Researcher: A leucine in one of the target's loops sits against several binder side chains. The target is an anti-sigma factor from Actinomycetes, possibly just one domain, and the binder is a nanobody.

Target: MSDDITGGPDADADETHGTDEIDGVSIELSNDEALVLFEWLAHRDEAGDLPLEDAAEQRVLSDIHAGLEIALEDALSPEYAELLAAARKNVRDAPQ

Starting nanobody: EVQLVESGGGLVQAGGSLRLSCVASGITISKRIMAWYRQPPGNERDWVATIGPPKTKYADSVKGRFTVSRDNAKNTLYLQMNSLEPEDTATYYCWDRRSEIWGQGTLVTVSS

Structure prediction before any mutation:
């Protein structure tokens, strides 16, 4: 309720920026989908098997990975393995 | 091969400070999600903190007293422990989430 949280328009500059300027492409993922993607991105970078053709691709993937870490409450959770398993199950079992 | 080696543990009086180090090899820690855990004598291993590329998360029991940081040039993860309490007595372990490798641990004893 503090003004720094809500009354400070610049406290959420990323949200204000995204709200005031519609310049990009937005994609909506459920929390489960985002967690699955977050884990996959981490493994692809470490495996070194991803066939990137340009440095821009690495930059985009790195930006997405970091953004997902920030957005996901559970990315750094000590219960991560259980949350990931549940997320994977939910995504696999979701109605098409 | 991933190896994690902790050091810096020892005996310290309540209210004191220690800094633990975890030197990593076989990985570049700047890109890794890594964690500190601790195992009090006779108890299960407890989560302390997890560090990711842009932020760090702490257990409620250590917030404001412990700080995780890394030195990418030395490939070393640190745990700065301030305002230590006897309940912080434990063997402290460094952990890499992707490889699931644990270090061997370093003992911290906080005396009253």
């Amino acid at each position: 309720m503090s003004d720094d949280i809500t009354g400070g328009p610049d406290a959420d500059a990323d949200e204000t920026h995204g709200t005031d300027e519609i310049d990009g492409v937005s994609i909506e993922l459920s929390n489960d989908e985002a967690l699955v993607l977050f884990e996959w991105l981490a493994h692809r970078d470490e495996a070194g098997d991803l066939p990137l053709e340009d440095a821009a691709e690495q930059r985009v993937l790195s930006d997405i990975h970091a953004g997902l870490e920030i957005a996901l409450e559970d990315a750094l959770s000590p219960e991560y393995a259980e949350l990931l398993a549940a997320a994977r199950k939910n995504v696999r079992d979701a109605p098409q | 091969e991933v190896q994690l080696v902790e050091s810096g543990g020892g005996l310290v009086q309540a209210g004191g400070s220690l800094r633990l180090s975890c030197v990593a090899s076989g990985i570049t820690i700047s890109k890794r999600i890594m964690a500190w855990y601790r195992q009090p004598p006779g108890n299960e291993r407890d989560w302390v903190a997890t560090i990711g590329p842009p932020k760090t998360k702490y257990a409620d029991s250590v917030k404001g007293r412990f700080t995780v940081s890394r030195d990418n040039a030395k490939n070393t993860l640190y745990l700065q422990m301030n305002s230590l309490e006897p309940e912080d007595t434990a063997t402290y372990y460094c952990w890499d989430r992707r490889s699931e490798i644990w270090g061997q641990g370093t003992l911290v004893t906080v005396s009253s």

What surrounds that leucine?

Modeller: The target's Leu76 shares its loop with Ala75 and Pro78, beside helices carrying Phe38, His43, His65, Tyr80 and several acidic residues. Numbering is sequential along each chain, without an antibody scheme. All structures here are models, and binding effects are predicted from them, not measured.

Researcher: What do Lys31Arg in the nanobody's CDR1 and Arg97Tyr in CDR3 do?

Modeller: Predicted binding is reduced. Lys31 only grazes the target's Asp45 and Glu46, while Arg97 hydrogen-bonds to its Ala75 backbone and rests against Tyr80. The variant has no reliable pose, and either change could be responsible.

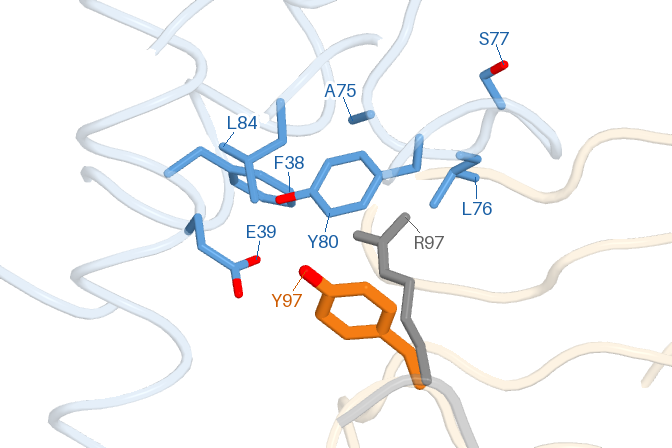
Arg97Tyr near target Ala75 and Tyr80, with the old side chain gray, the new one orange and target residues blue. The close-ups each come from a single predicted structure, whose polar contacts are dashed; only those that persist from model to model count as bonds in the text.

Researcher: And Ile33Tyr in CDR1 with Lys57Asn in CDR2?

Modeller: That variant is predicted to bind more weakly. Both original residues touch the target's Leu76, and Ile33 also meets Phe38. With the new placement uncertain, the contacts cannot say why.

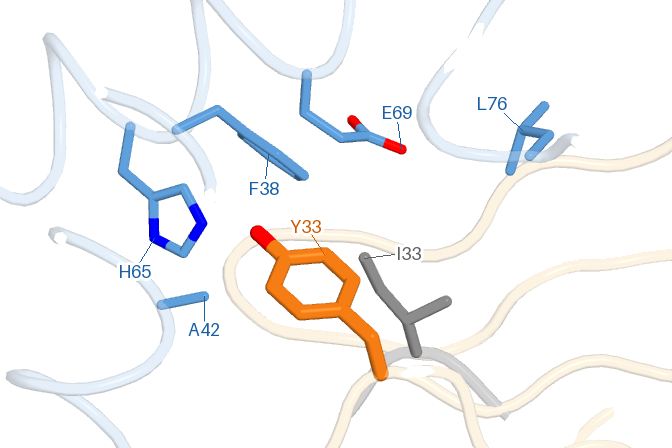
Ile33Tyr with target Phe38, His65 and Leu76.

Researcher: What about Arg32Lys alone, in CDR1?

Modeller: It is predicted to be damaging. Arg32 forms a salt bridge with the target's Glu46. Lysine keeps the charge, so reach or geometry may matter here, though the variant's pose is unresolved.

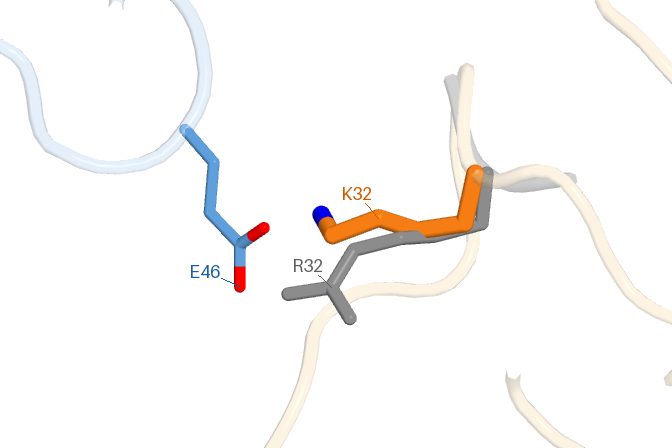
Arg32Lys with target Glu46.

Researcher: Pro54Gly in CDR2, together with Arg97Asn?

Modeller: Predicted binding is reduced. Pro54 lies against the target's Glu69 and Ile70. Glycine offers less surface and more flexibility, while asparagine lacks Arg97's length. Either might matter, but there is no dependable pose to inspect.

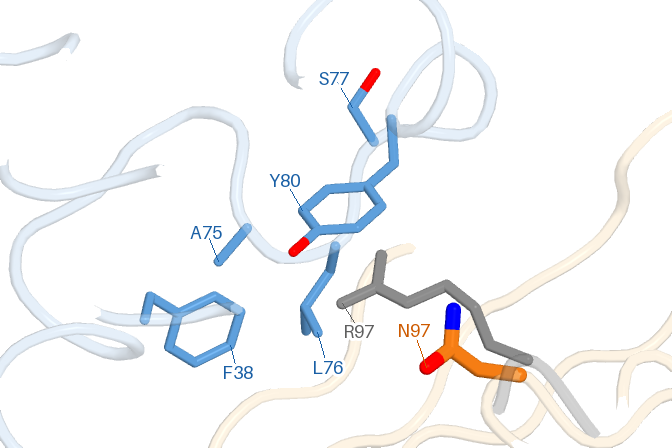
Arg97Asn near target Ala75 and Tyr80.

Researcher: How does Pro53Leu in CDR2 fare?

Modeller: It is predicted to bind far more tightly and becomes the current lead. Pro53 merely brushes the target's Glu69, whereas Leu53 reaches His65 and makes a backbone hydrogen bond to Glu69. Replacing proline frees a backbone amide and adds nonpolar reach, which plausibly outweighs the binder's Lys55 losing its contacts with target Ile70 and Leu76.

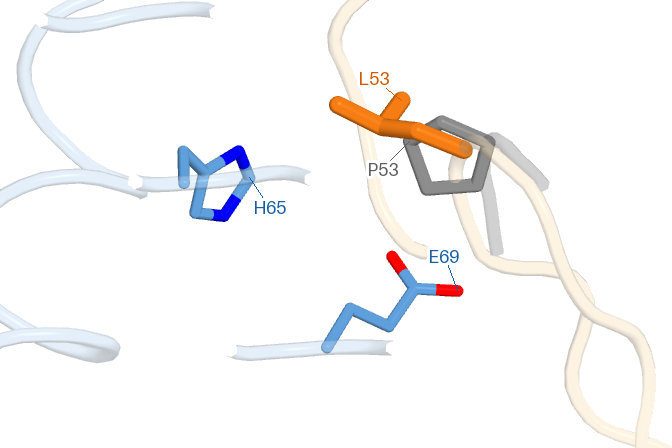
Pro53Leu with target His65 and Glu69.

Researcher: From that lead, Gly52Lys in CDR2 with Arg97Asp?

Modeller: The pair is predicted to be severely damaging, with no trustworthy pose. Gly52 hardly meets the target's Glu69 and Leu76, and lysine might crowd that spot. Asp97 also brings negative charge to an acidic surface.

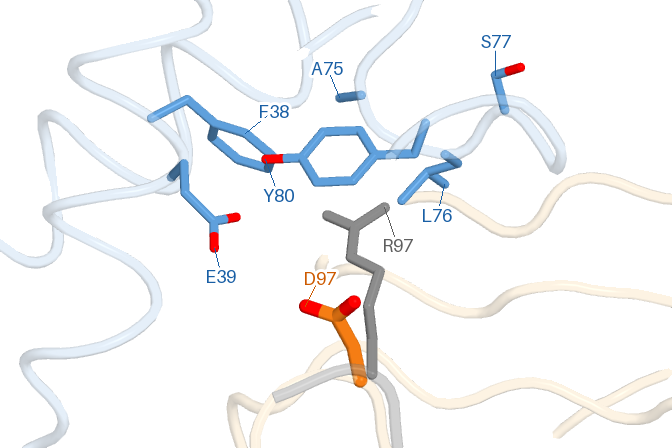
Arg97Asp near target Glu39, Ala75 and Tyr80.

Researcher: And Arg97Asn by itself?

Modeller: Predicted binding is greatly reduced. The pose is uncertain, but this isolates position 97. Asparagine is probably too short to both bond with the target's Ala75 backbone and lie along Tyr80.

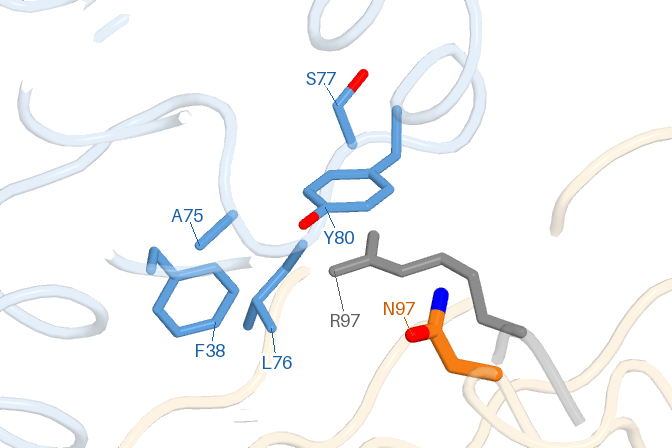
Arg97Asn with target Ala75 and Tyr80.

Researcher: What about Ile33Ser with Arg98Phe in CDR3?

Modeller: That variant is predicted to bind much more weakly and cannot be placed reliably. Serine gives up nonpolar bulk against the target's Phe38 and Leu76, and phenylalanine cannot reproduce Arg98's hydrogen bonds to His43. Either loss could contribute.

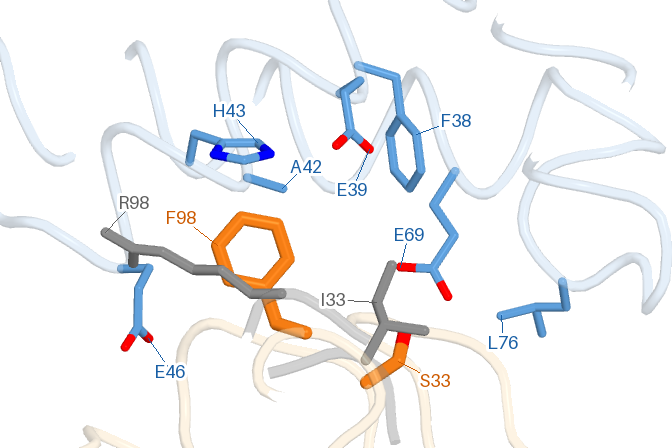
Arg98Phe and Ile33Ser with target Phe38, His43 and Leu76.

Researcher: What happens with Arg97Trp?

Modeller: It is predicted to be very damaging, again without a settled pose. Tryptophan could in principle stack on the target's Tyr80, so bulk seems no substitute for arginine's flexible reach and charged, hydrogen-bonding tip.

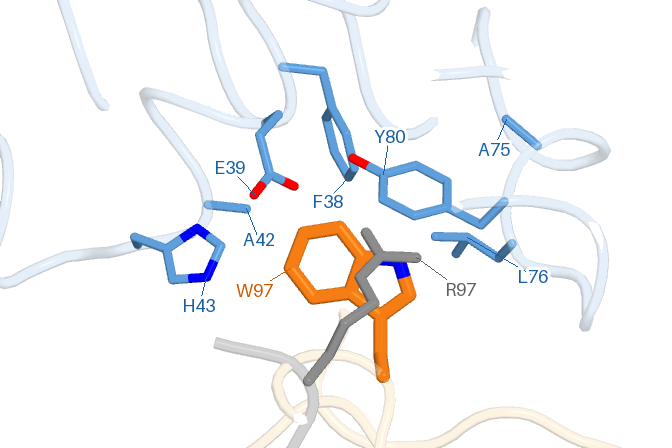
Arg97Trp with target Phe38, Ala75 and Tyr80.

Researcher: Leu53Thr with Arg97Ile?

Modeller: Predicted binding is sharply reduced. Threonine shortens the side chain that meets the target's His65, and isoleucine's side chain cannot hydrogen-bond to Ala75. Both explanations are tentative, since the placement is unclear.

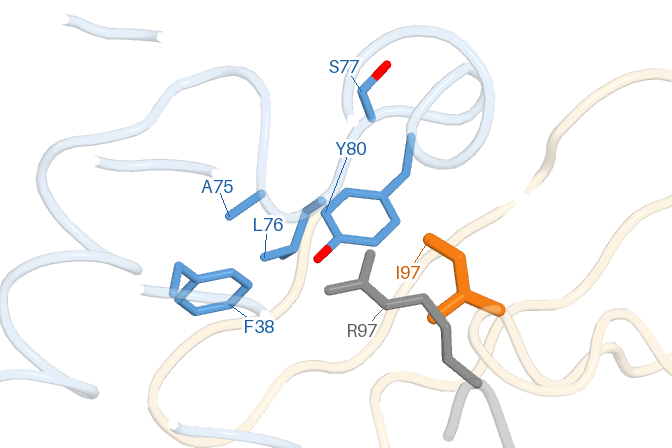
Arg97Ile with target Ala75 and Tyr80.

Researcher: And Arg32Lys with Pro54Val?

Modeller: This variant is predicted to bind more tightly and becomes the current lead. Arg32 has no stable contact in the previous lead, while Lys32 forms a salt bridge with the target's Glu46. Val54 keeps proline's contacts with Ala66, Glu69 and Ile70 and adds a backbone hydrogen bond to Glu69. The binder's Lys31 gains a salt bridge to target Asp45 and Lys55 engages Glu69, although Arg98 loses its bond to the His43 backbone. Arg32Lys alone is unfavorable in the starting design, so either context matters or Val54 compensates.

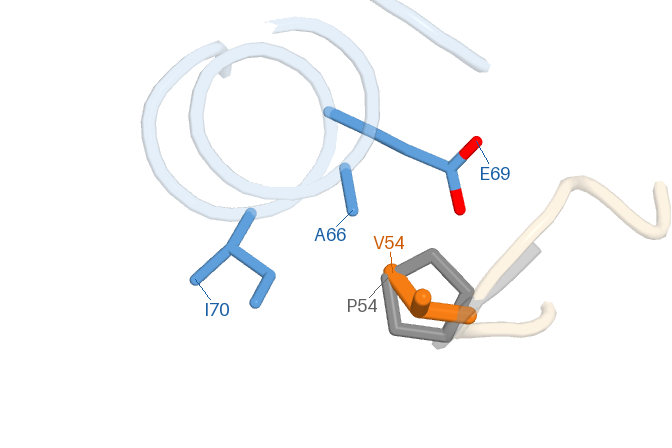
Pro54Val with target Ala66, Glu69 and Ile70.

Researcher: Next, Ile33Tyr with Thr56Val in CDR2?

Modeller: Together they are predicted to be advantageous, and both pass into the current lead. Tyr33 retains isoleucine's contacts with the target's Phe38 and Leu76, extends to Ala42, and both touches and hydrogen-bonds to His65 and Glu69. A ring with a hydroxyl suits that mixed surface. Position 56 only skims Leu76 either way, so tyrosine is the likelier contributor, though it is not isolated and its earlier pairing with Lys57Asn fares worse. Meanwhile, the binder's Thr50 and Lys55 lose bonds to the target backbone, and Val54 leaves Ala66.

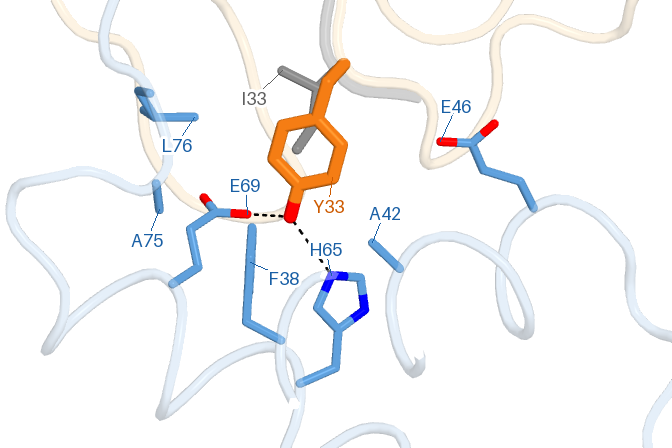
Ile33Tyr with target Phe38, Ala42, His65, Glu69 and Leu76.

Researcher: What about Tyr33Ala with Gly52Tyr?

Modeller: Predicted binding is reduced. Ala33 makes no lasting contact, while Tyr52 takes over the target's Phe38, Ala42, His65 and Glu69, hydrogen-bonding to His65. It does not replace Tyr33's Leu76 contact or its bond to Glu69, which may explain the shortfall. The binder's Leu53 also leaves Ala66, and Lys31 leaves Asp45.

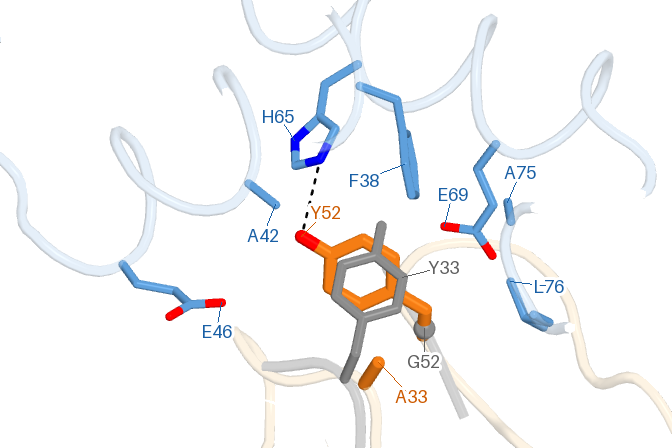
Tyr33Ala and Gly52Tyr with target Phe38, His65, Glu69 and Leu76.

Researcher: Leu53Glu with Arg97Phe?

Modeller: The variant is predicted to bind far more weakly. Glu53 trades leucine's packing for a hydrogen bond to the target's His65 and keeps the backbone bond, but sits near Asp45 and Glu69, where repulsion is likely. Phe97 retains Tyr80 but drops the Ala75 bond. The binder's Lys32 also loses its salt bridge, and extra Lys55 contacts apparently cannot compensate.

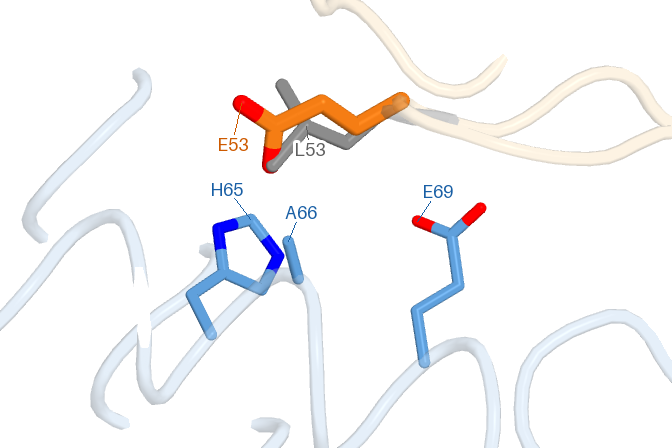
Leu53Glu with target His65, Ala66 and Glu69.

Researcher: And Thr50Lys in CDR2 with Arg98Lys?

Modeller: They are predicted to be highly damaging, and no clear pose emerges. Thr50 sits against the target's Leu76, an awkward neighbor for a charge. Arg98 now forms salt bridges with Glu39 and Glu46, which lysine's smaller tip might not span.

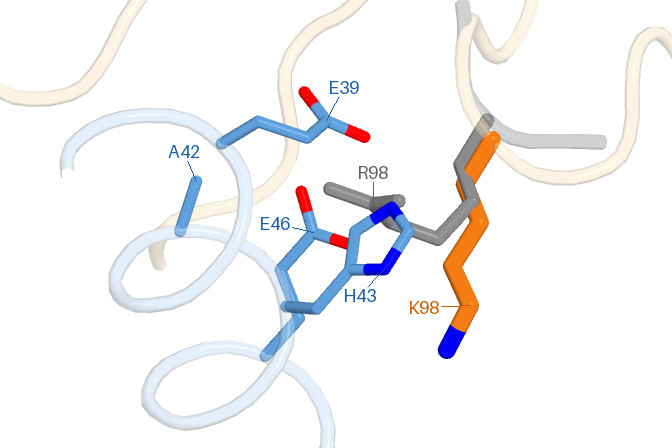
Arg98Lys with target Glu39, His43 and Glu46.

Researcher: Gly52Met with Lys55Ile, both in CDR2?

Modeller: Predicted binding is much reduced, with the pose in doubt. Lys55 touches the target's Ile70 and makes a backbone hydrogen bond to Glu69. Isoleucine removes a positive charge near that acid, while methionine at the formerly bare position 52 may compete with Tyr33 for space.

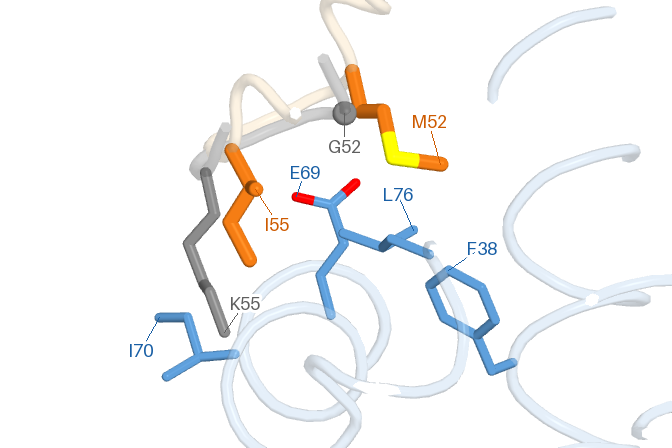
Lys55Ile and Gly52Met with target Phe38, Glu69, Ile70 and Leu76.

Researcher: What does Arg98Ile do?

Modeller: It is predicted to bind more weakly. Ile98 still touches the target's His43 and Glu46 and adds Ala42, but the salt bridges to Glu39 and Glu46 vanish. The binder's Asp96 also ends up near Glu46, so arginine probably serves to balance local negative charge.

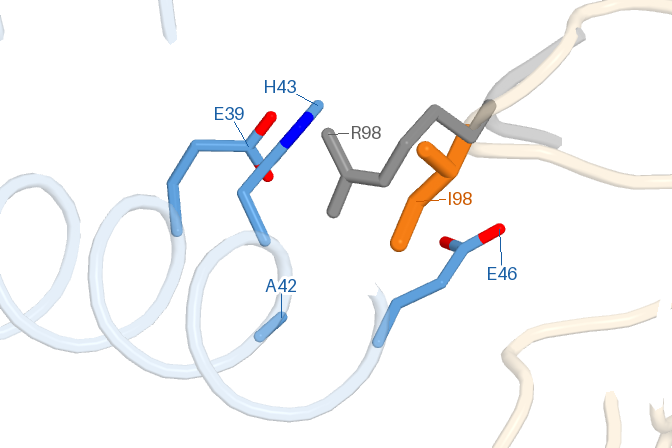
Arg98Ile with target Glu39, Ala42, His43 and Glu46.

Researcher: Which design is best overall?

Modeller: The one carrying Arg32Lys, Ile33Tyr, Pro53Leu, Pro54Val and Thr56Val. It is predicted to bind far more tightly than the start, and its modelled interface is confident.

Final nanobody: EVQLVESGGGLVQAGGSLRLSCVASGITISKKYMAWYRQPPGNERDWVATIGLVKVKYADSVKGRFTVSRDNAKNTLYLQMNSLEPEDTATYYCWDRRSEIWGQGTLVTVSS

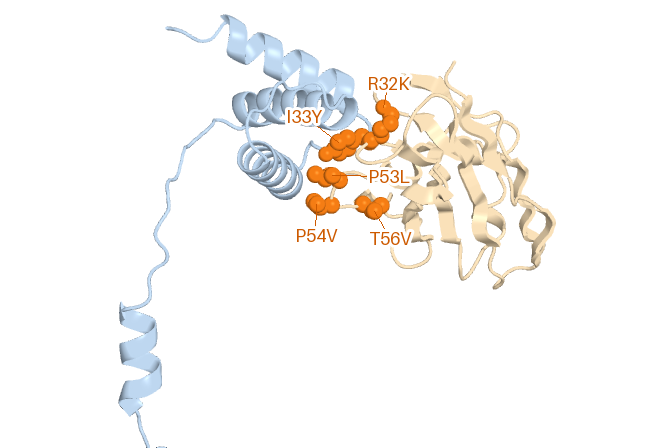
The final complex, with the target pale blue, the binder pale orange and changed side chains as orange spheres.

Researcher: So what does this target want from a binder?

Modeller: The predictions favor arginine at binder position 97, spanning the target's Ala75 backbone and Tyr80, and at 98, pairing with Glu39 and Glu46. In this setting they also favor Lys32 beside Glu46, and Tyr33, with its ring against Phe38 and Leu76 and its hydroxyl toward His65 and Glu69.

In CDR2, they favor nonpolar residues with free backbone amides near Glu69: Leu53 against the target's His65, and Val54 against Ile70. The binder's Lys31, Trp47, Thr50, Lys55 and Lys57 supply supporting contacts whose individual worth is untested.

They argue against replacing either CDR3 arginine. More tentatively, since those changes come in pairs, they disfavor shrinking position 33, enlarging Gly52, or placing negative charge near the target's Asp45 and Glu69.